Designing a nanobody against a HigA2-like helix-turn-helix protein

A surface that mixes greasy side chains, charged groups and exposed backbone poses a chemical problem: a binder must cover the nonpolar parts while supplying partners for the polar groups it takes out of water. Here that surface belongs to a HigA2-like helix-turn-helix domain-containing protein from Pseudomonadota, and the binder is a nanobody of 121 residues. All structures and binding effects described here come from computation, and none is an experimental measurement.

The target sequence, which may be one domain of the protein, is: MKLRSEIMLALKDYIHRVHLSQSQAAKAFGVTQPRISDFTSGKVDEFGLDALVNMAGKAGLRVELHILEVAR

The starting nanobody is: QVQLQESGGGLVQAGGSLRLSCAASRSIDDINILNWYRQPPGMQRELVATINVNESIIYADSVKGRFTISRDRARNTVYLQMNSLKPEDTGVYYCNAFNQWVTSGGADDYWGQGTQVTVSS

A model of the two together, with the target as the first chain:
Amino acid sequence: MKLRSEIMLALKDYIHRVHLSQSQAAKAFGVTQPRISDFTSGKVDEFGLDALVNMAGKAGLRVELHILEVAR
Amino acid sequence: QVQLQESGGGLVQAGGSLRLSCAASRSIDDINILNWYRQPPGMQRELVATINVNESIIYADSVKGRFTISRDRARNTVYLQMNSLKPEDTGVYYCNAFNQWVTSGGADDYWGQGTQVTVSS
């Protein structure tokens, strides 16, 4: 799942770039601190696309989707 | 392209207040994340405060209750109100305007030149 992986990388990069603690990252992403612990410890399969998009939106990261016309 | 200019730094006695301003060269309504960092003498730069497009605010524990970040969209300016200043608040304060683009992997990352804050005991 390419989009899911891209959002996860961006969220991890944001934590490191801004120097957020786990409690600060929880607040930034709108999730609990145990949820952030799961995220940073690599339990990535527990994060679906909708959860990741919501976390990115709460943090203020920009998500752009380019919908291409597809012949059917 | 955004240019940021900090102002309002200076020398102040402990217990005093300063208000830092960060003026942008154009509208920054398209910039989602606005930060203040500081670099104490001989130390690494550290986050002081962040405010995002959703008005979610995060402060470093060392400044909670004493500092307030805000923005004035009409004036393209970000502020840091610093009250109850302590000598350990001494350092160069930097304004940062930041976007991160998830799908493209790109980022907008603009920094000011910094303004010196010195708090004497």

Residues are numbered sequentially along each chain, without an antibody numbering scheme. The nanobody's CDR1 loop lies by target Gly60 and Arg62, CDR2 reaches target Gln24 to Ala28 and Gly57 to Ala59, and CDR3 runs between the target's first helix and its segment from Leu61 to Glu64. Each round mutates the parent sequence, meaning the best design so far, and is compared with it.

Round 1 introduces Val102Tyr in CDR3, which is predicted to destabilize the complex. The binder's valine nestles among target Glu6, Ile7, Ala10, Leu61, Arg62 and Val63, and its backbone hydrogen-bonds to that of Arg62. The tyrosine variant cannot be placed reliably on the target, perhaps because the ring is too large for this enclosed spot. The parent sequence stays.

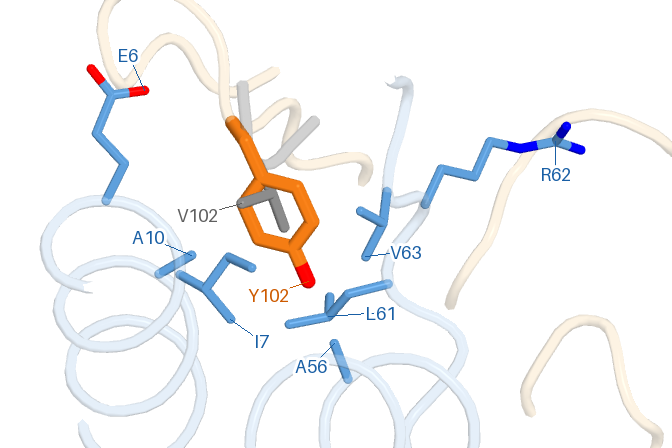
Val102Tyr near target Ile7, Ala10 and Leu61, with the old side chain in gray, the new one in orange and target residues in blue. In every panel, a dashed line is a polar contact in that particular model; the text follows the consensus of the predictions, so the two can differ.

With Asn32Arg in CDR1, round 2 gives what is expected to be a stronger binder, and this becomes the parent sequence. Both side chains hydrogen-bond to the backbone of target Gly60 and lie against Gly60 and Arg62. The new arginine, however, replaces a hydrogen bond to target Arg62 with a close approach of like charges, and CDR3 loses some packing. The contacts do not explain the gain.

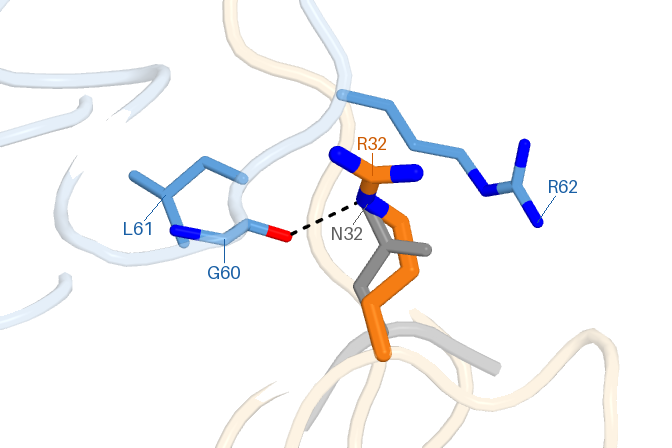
Asn32Arg beside target Gly60, Leu61 and Arg62.

Round 3 combines Ile33Leu/Ile57Val and is predicted to destabilize the complex severely. In the parent sequence, binder Ile33 in CDR1 rests against target Tyr14, while Ile57 in CDR2 uses its backbone to hydrogen-bond to target Lys27. Both changes look conservative, yet no trustworthy binding geometry emerges, and neither can be blamed individually. The pair is dropped.

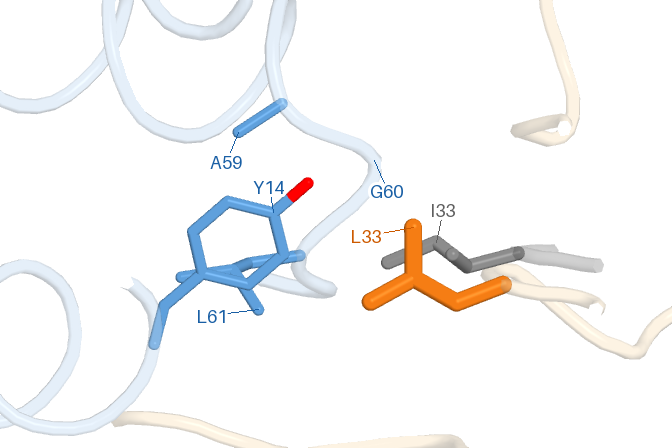
Ile33Leu near target Tyr14 and Gly60.

Arg32Thr/Thr103Phe, in round 4, is predicted to stabilize the complex. Binder Thr32 keeps the hydrogen bond to the target's Gly60 backbone without putting a positive charge beside Arg62. In CDR3, Thr103 touches target Leu3 and hydrogen-bonds to the Glu64 backbone; phenylalanine gives up that bond but spreads across target Leu3, Glu6, Ile7, Val63 and Leu65. Charge relief and burial of this largely nonpolar patch could each help, and both mutations enter the parent sequence.

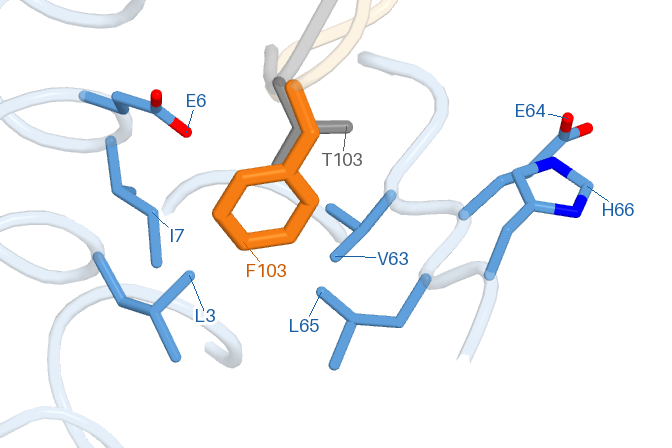
Thr103Phe among target Leu3, Glu6, Ile7, Val63 and Leu65.

In round 5, the Trp101Asp/Val102Tyr variant is expected to be a much weaker binder and is set aside. Binder Trp101 normally leans on target Arg62, and Val102 sits against target Ile7, Ala10 and Leu61. Aspartate might seem a natural partner for arginine, but the model finds no dependable arrangement of the chains. Since Val102Tyr is already unfavorable alone, the aspartate's own effect remains unclear.

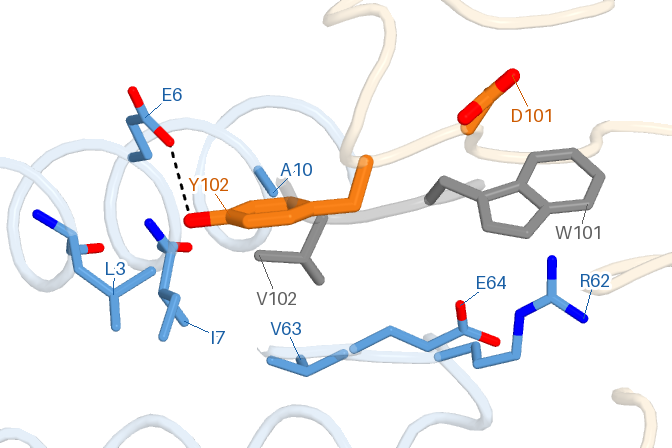
Trp101Asp/Val102Tyr near target Ile7, Ala10, Arg62 and Glu64.

Round 6 makes Ile58Leu in CDR2, and the prediction is a less stable complex. The binder's isoleucine covers target Gln24, Lys27 and Ala28, whereas leucine misses Ala28. Farther away, binder Ile33 shifts from target Gly60 toward Val18, and Thr32 loses its bond to the Gly60 backbone. Moving a side-chain branch by one carbon seems enough to reseat the nanobody. Ile58 is retained.

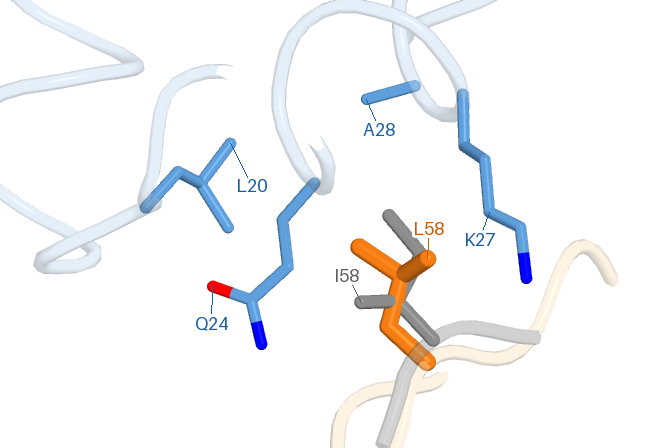
Ile58Leu beside target Gln24, Lys27 and Ala28.

Tyr59His/Phe103Met follows in round 7 and is predicted to destabilize the complex greatly. The backbone of binder Tyr59 in CDR2 hydrogen-bonds to target Gln24, which histidine only grazes. Binder Met103 reaches target Leu3, Glu6 and Glu64 but abandons Ile7, Val63 and Leu65. A flexible chain may cover this patch less well than a flat ring, though either mutation could be responsible. Neither is kept.

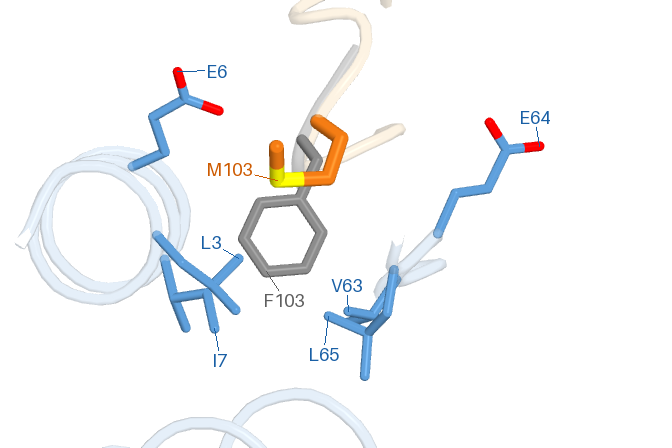
Phe103Met near target Leu3, Ile7, Val63 and Leu65.

The round 8 variant, Ser56Leu in CDR2, is expected to be a stronger binder. The binder's serine makes no lasting contact, while leucine reaches target Lys27 and Ala28. Lysine has a long hydrocarbon stem beneath its charged tip, so together with alanine it plausibly offers a nonpolar ledge. Although binder Phe98 loses touch with target Tyr14, Leu56 joins the parent sequence.

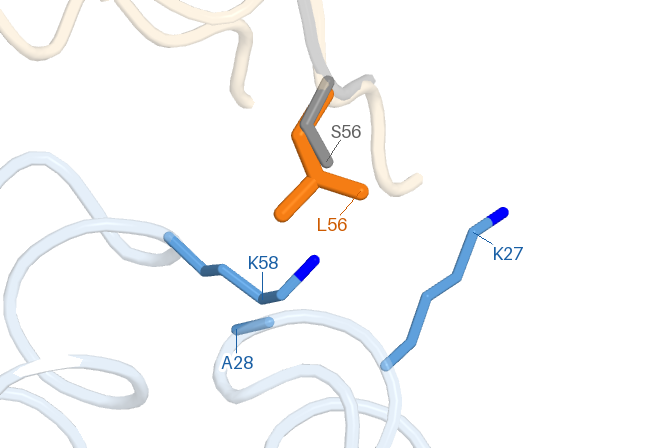
Ser56Leu beside target Lys27 and Ala28.

For Leu56Met/Gln100Asp in round 9, the prediction is a sharply destabilized complex, so the parent sequence stands. Binder Leu56 lies on target Lys27 and Ala28. Gln100 in CDR3 hydrogen-bonds to the target's Ala10 backbone, touches Leu61 and pairs backbone to backbone with Arg62. The variant has no credible docked structure. Aspartate is shorter than glutamine and cannot donate a side-chain hydrogen bond, which may matter, but its effect is not separated from the methionine's.

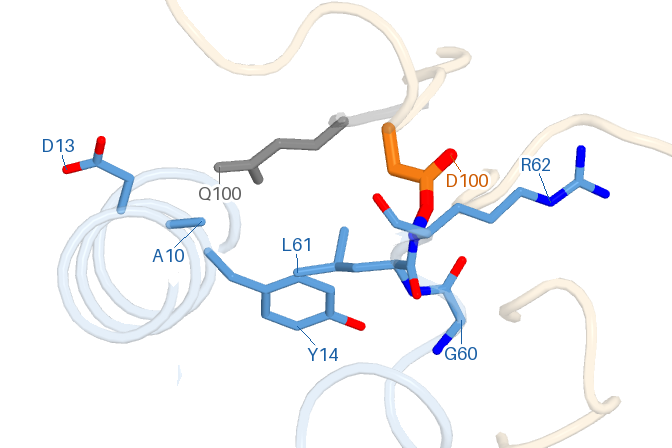
Gln100Asp near target Ala10, Leu61 and Arg62.

Round 10 applies Ile58Leu to the parent sequence that now carries Leu56, and the result is expected to be a far weaker binder. Leucine again misses target Ala28, and binder Thr32 again loses its hold on target Gly60 and Arg62. A new salt bridge from binder Asp30 to target Arg62 apparently does not compensate. The repeated pattern suggests that isoleucine's shape helps position the whole interface, and it stays.

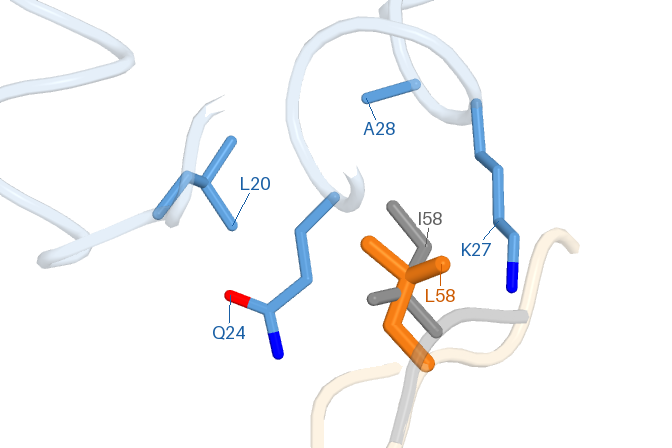
Ile58Leu with target Leu20, Gln24, Lys27 and Ala28.

Thr32Val/Trp101Tyr, the pair in round 11, is predicted to destabilize the complex strongly and is discarded. Binder Tyr101 lies against target Arg62 and Glu64 just as tryptophan does. Val32 still touches target Gly60 and Arg62, but has no hydroxyl to bond to the Gly60 backbone. Elsewhere, binder Gln100 loses its hydrogen bond to target Ala10, and Phe103 slips off target Ile7.

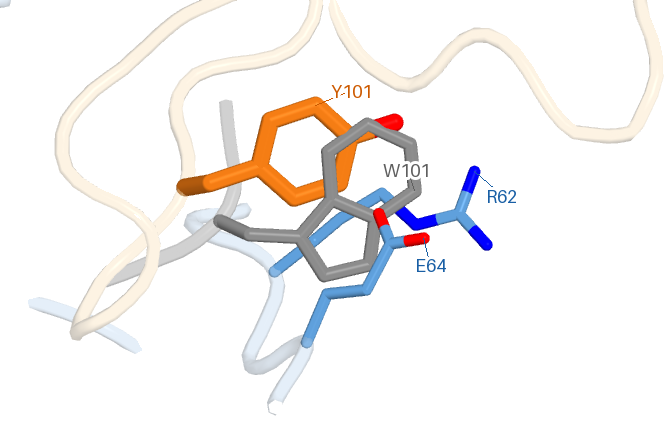
Trp101Tyr beside target Arg62 and Glu64.

Round 12 tests Thr32Val alone, and this too is expected to be a much weaker binder. Valine is nearly the same shape as threonine, with a methyl in place of the hydroxyl. The bond to target Gly60 disappears, as do the contact of binder Ile33 with Gly60 and the bond from binder Gln100 to target Ala10. Asparagine, arginine and threonine all bond to the Gly60 backbone, so that ability is probably what position 32 needs. Thr32 remains, and because valine suffices for a large loss, round 11 says little about Tyr101.

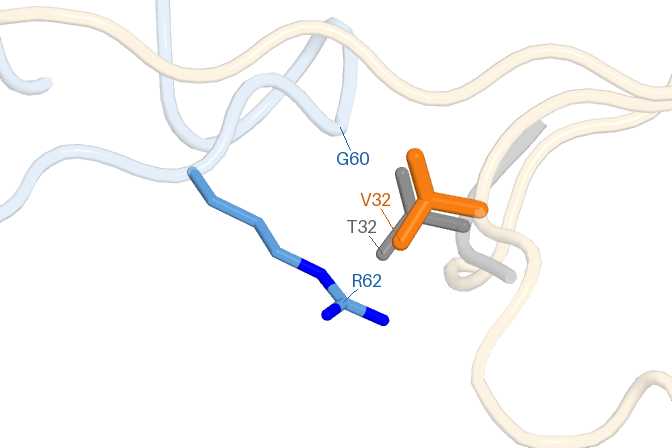
Thr32Val beside target Gly60 and Arg62.

In round 13, Asp109Leu in CDR3 is predicted to destabilize the complex substantially. The binder's aspartate forms a salt bridge with target Arg17, which leucine merely brushes. Binder Thr32 also loses its bond to target Gly60, even as Asp30 gains a salt bridge to target Arg62. The cost may reflect both the missing charge and the shift in CDR1. Asp109 is kept.

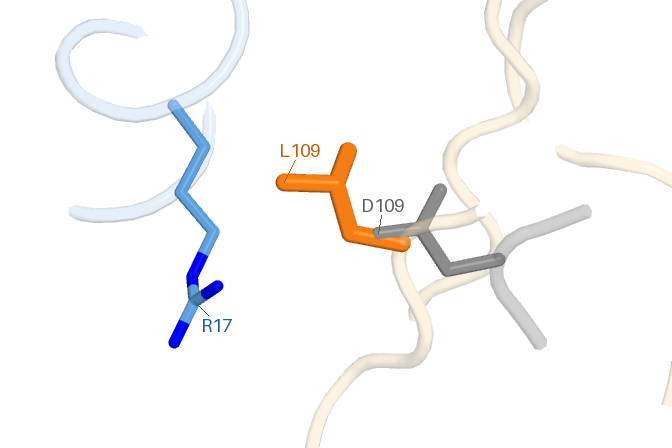
Asp109Leu next to target Arg17.

Round 14 brings Ile31Arg/Asn99Leu, expected to be a far weaker binder and not carried forward. Binder Ile31 in CDR1 and Asn99 in CDR3 each make only glancing contact with target Arg62, and the variant's position on the target is too uncertain to interpret. Such faint contacts do not account for the loss, although charge repulsion or altered loop shapes are possible.

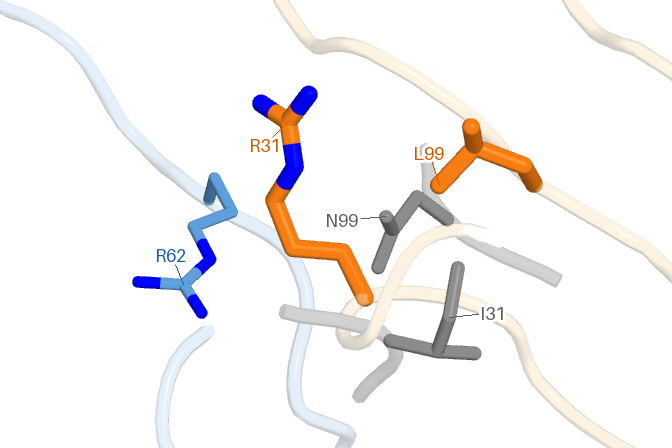
Ile31Arg/Asn99Leu near target Arg62.

Phe98Tyr/Ala107Val, both in CDR3, make up round 15 and are predicted to stabilize the complex. Binder Phe98 lies against target Arg17; tyrosine keeps that contact and extends to target Val18. Binder Ala107 has no steady partner, and valine only skims Arg17. Fuller coverage of the end of this helix may be the reason, but the credit cannot be divided. The double mutant becomes the parent sequence.

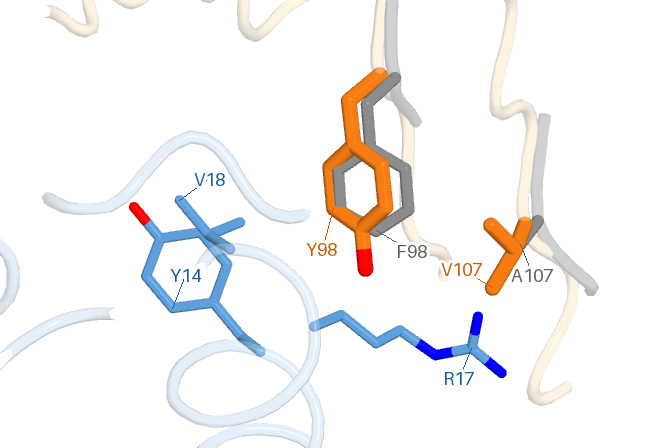
Phe98Tyr/Ala107Val near target Tyr14, Arg17 and Val18.

With Asn35Asp/Ser104Arg, round 16 yields what is expected to be a much weaker binder. Binder Asn35 in CDR1 hardly meets target Val18, whereas aspartate forms a salt bridge with target Arg17. In CDR3, Ser104 has no regular contact, whereas arginine rests against target Glu64 and pairs with it backbone to backbone. Yet binder Tyr37 and Asn52 lose hydrogen bonds to the backbones of target Val18 and Ala59, respectively. The new contacts seem to come at the expense of existing ones, and the parent sequence is unchanged.

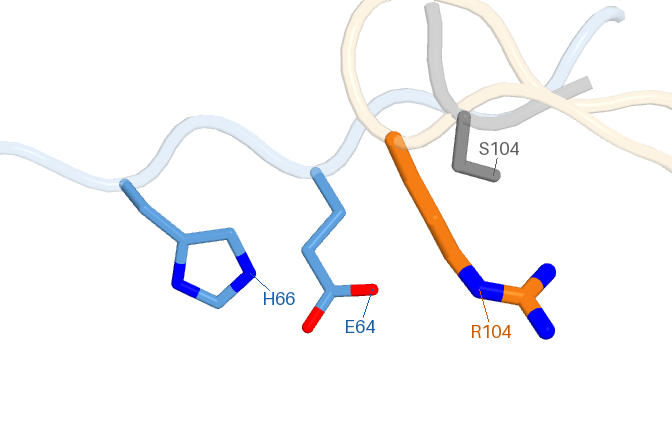
Ser104Arg near target Glu64 and His66.

Round 17 pairs Thr32Val/Asn52Met, which is predicted to destabilize the complex heavily and is not adopted. Binder Thr32 bonds to the backbone of target Gly60, and Asn52 in CDR2 to those of target Lys58 and Ala59. Both replacements remove the polar groups involved, and no convincing bound structure results. Valine is already costly alone, so the methionine's share is unknown.

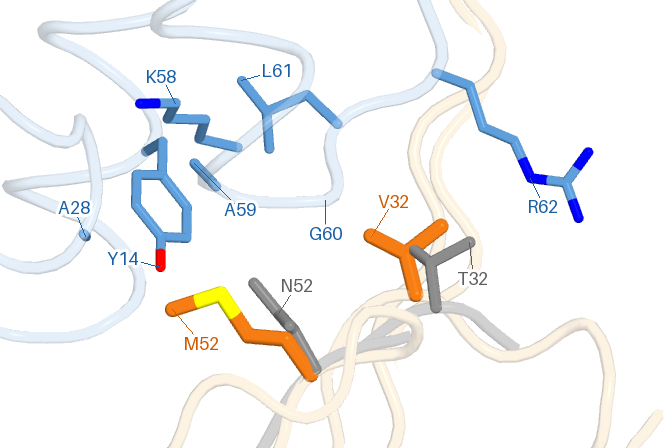
Thr32Val/Asn52Met laid onto the parent's bound position, near target Lys58, Ala59, Gly60 and Arg62.

The best design overall comes from round 15 and differs from the start by Asn32Thr/Ser56Leu/Phe98Tyr/Thr103Phe/Ala107Val. It is expected to be a much stronger binder than the starting nanobody, and its interface is modelled with confidence.

Its sequence is: QVQLQESGGGLVQAGGSLRLSCAASRSIDDITILNWYRQPPGMQRELVATINVNELIIYADSVKGRFTISRDRARNTVYLQMNSLKPEDTGVYYCNAYNQWVFSGGVDDYWGQGTQVTVSS

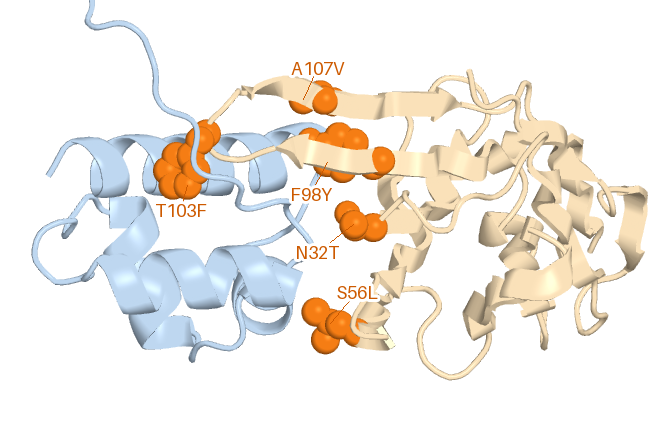
The final complex, with the target in pale blue, the binder in pale orange and the side chains that differ from the start as orange spheres.

The predictions favor a binder that satisfies the target's exposed backbone. Binder position 32 wants a hydrogen-bonding side chain for target Gly60, with threonine the choice here. Binder Asn52 and Asn54 serve target Gly57 to Ala59, Gln100 serves target Ala10, and framework Tyr37 serves target Val18, though none of these is tested alone. The backbones of binder Gln100 and Val102 pair with that of target Arg62.

Around these bonds, the models favor closely fitted nonpolar groups: compact valine at binder 102 against target Ile7, Ala10 and Leu61, and leucine at 56 and isoleucine at 58 over target Lys27 and Ala28. With less certainty, since they arrive in paired mutations, they favor phenylalanine at 103 on the target's Leu3, Ile7, Val63 and Leu65 patch, and tyrosine at 98 by target Arg17 and Val18. Aspartate is preferred to leucine at binder 109, although its salt bridge to target Arg17 is not among the final model's contacts. The changes to avoid are tyrosine at 102, leucine at 58, a purely nonpolar residue at 32, and new charge pairs that come at the price of hydrogen bonds to the target's backbone.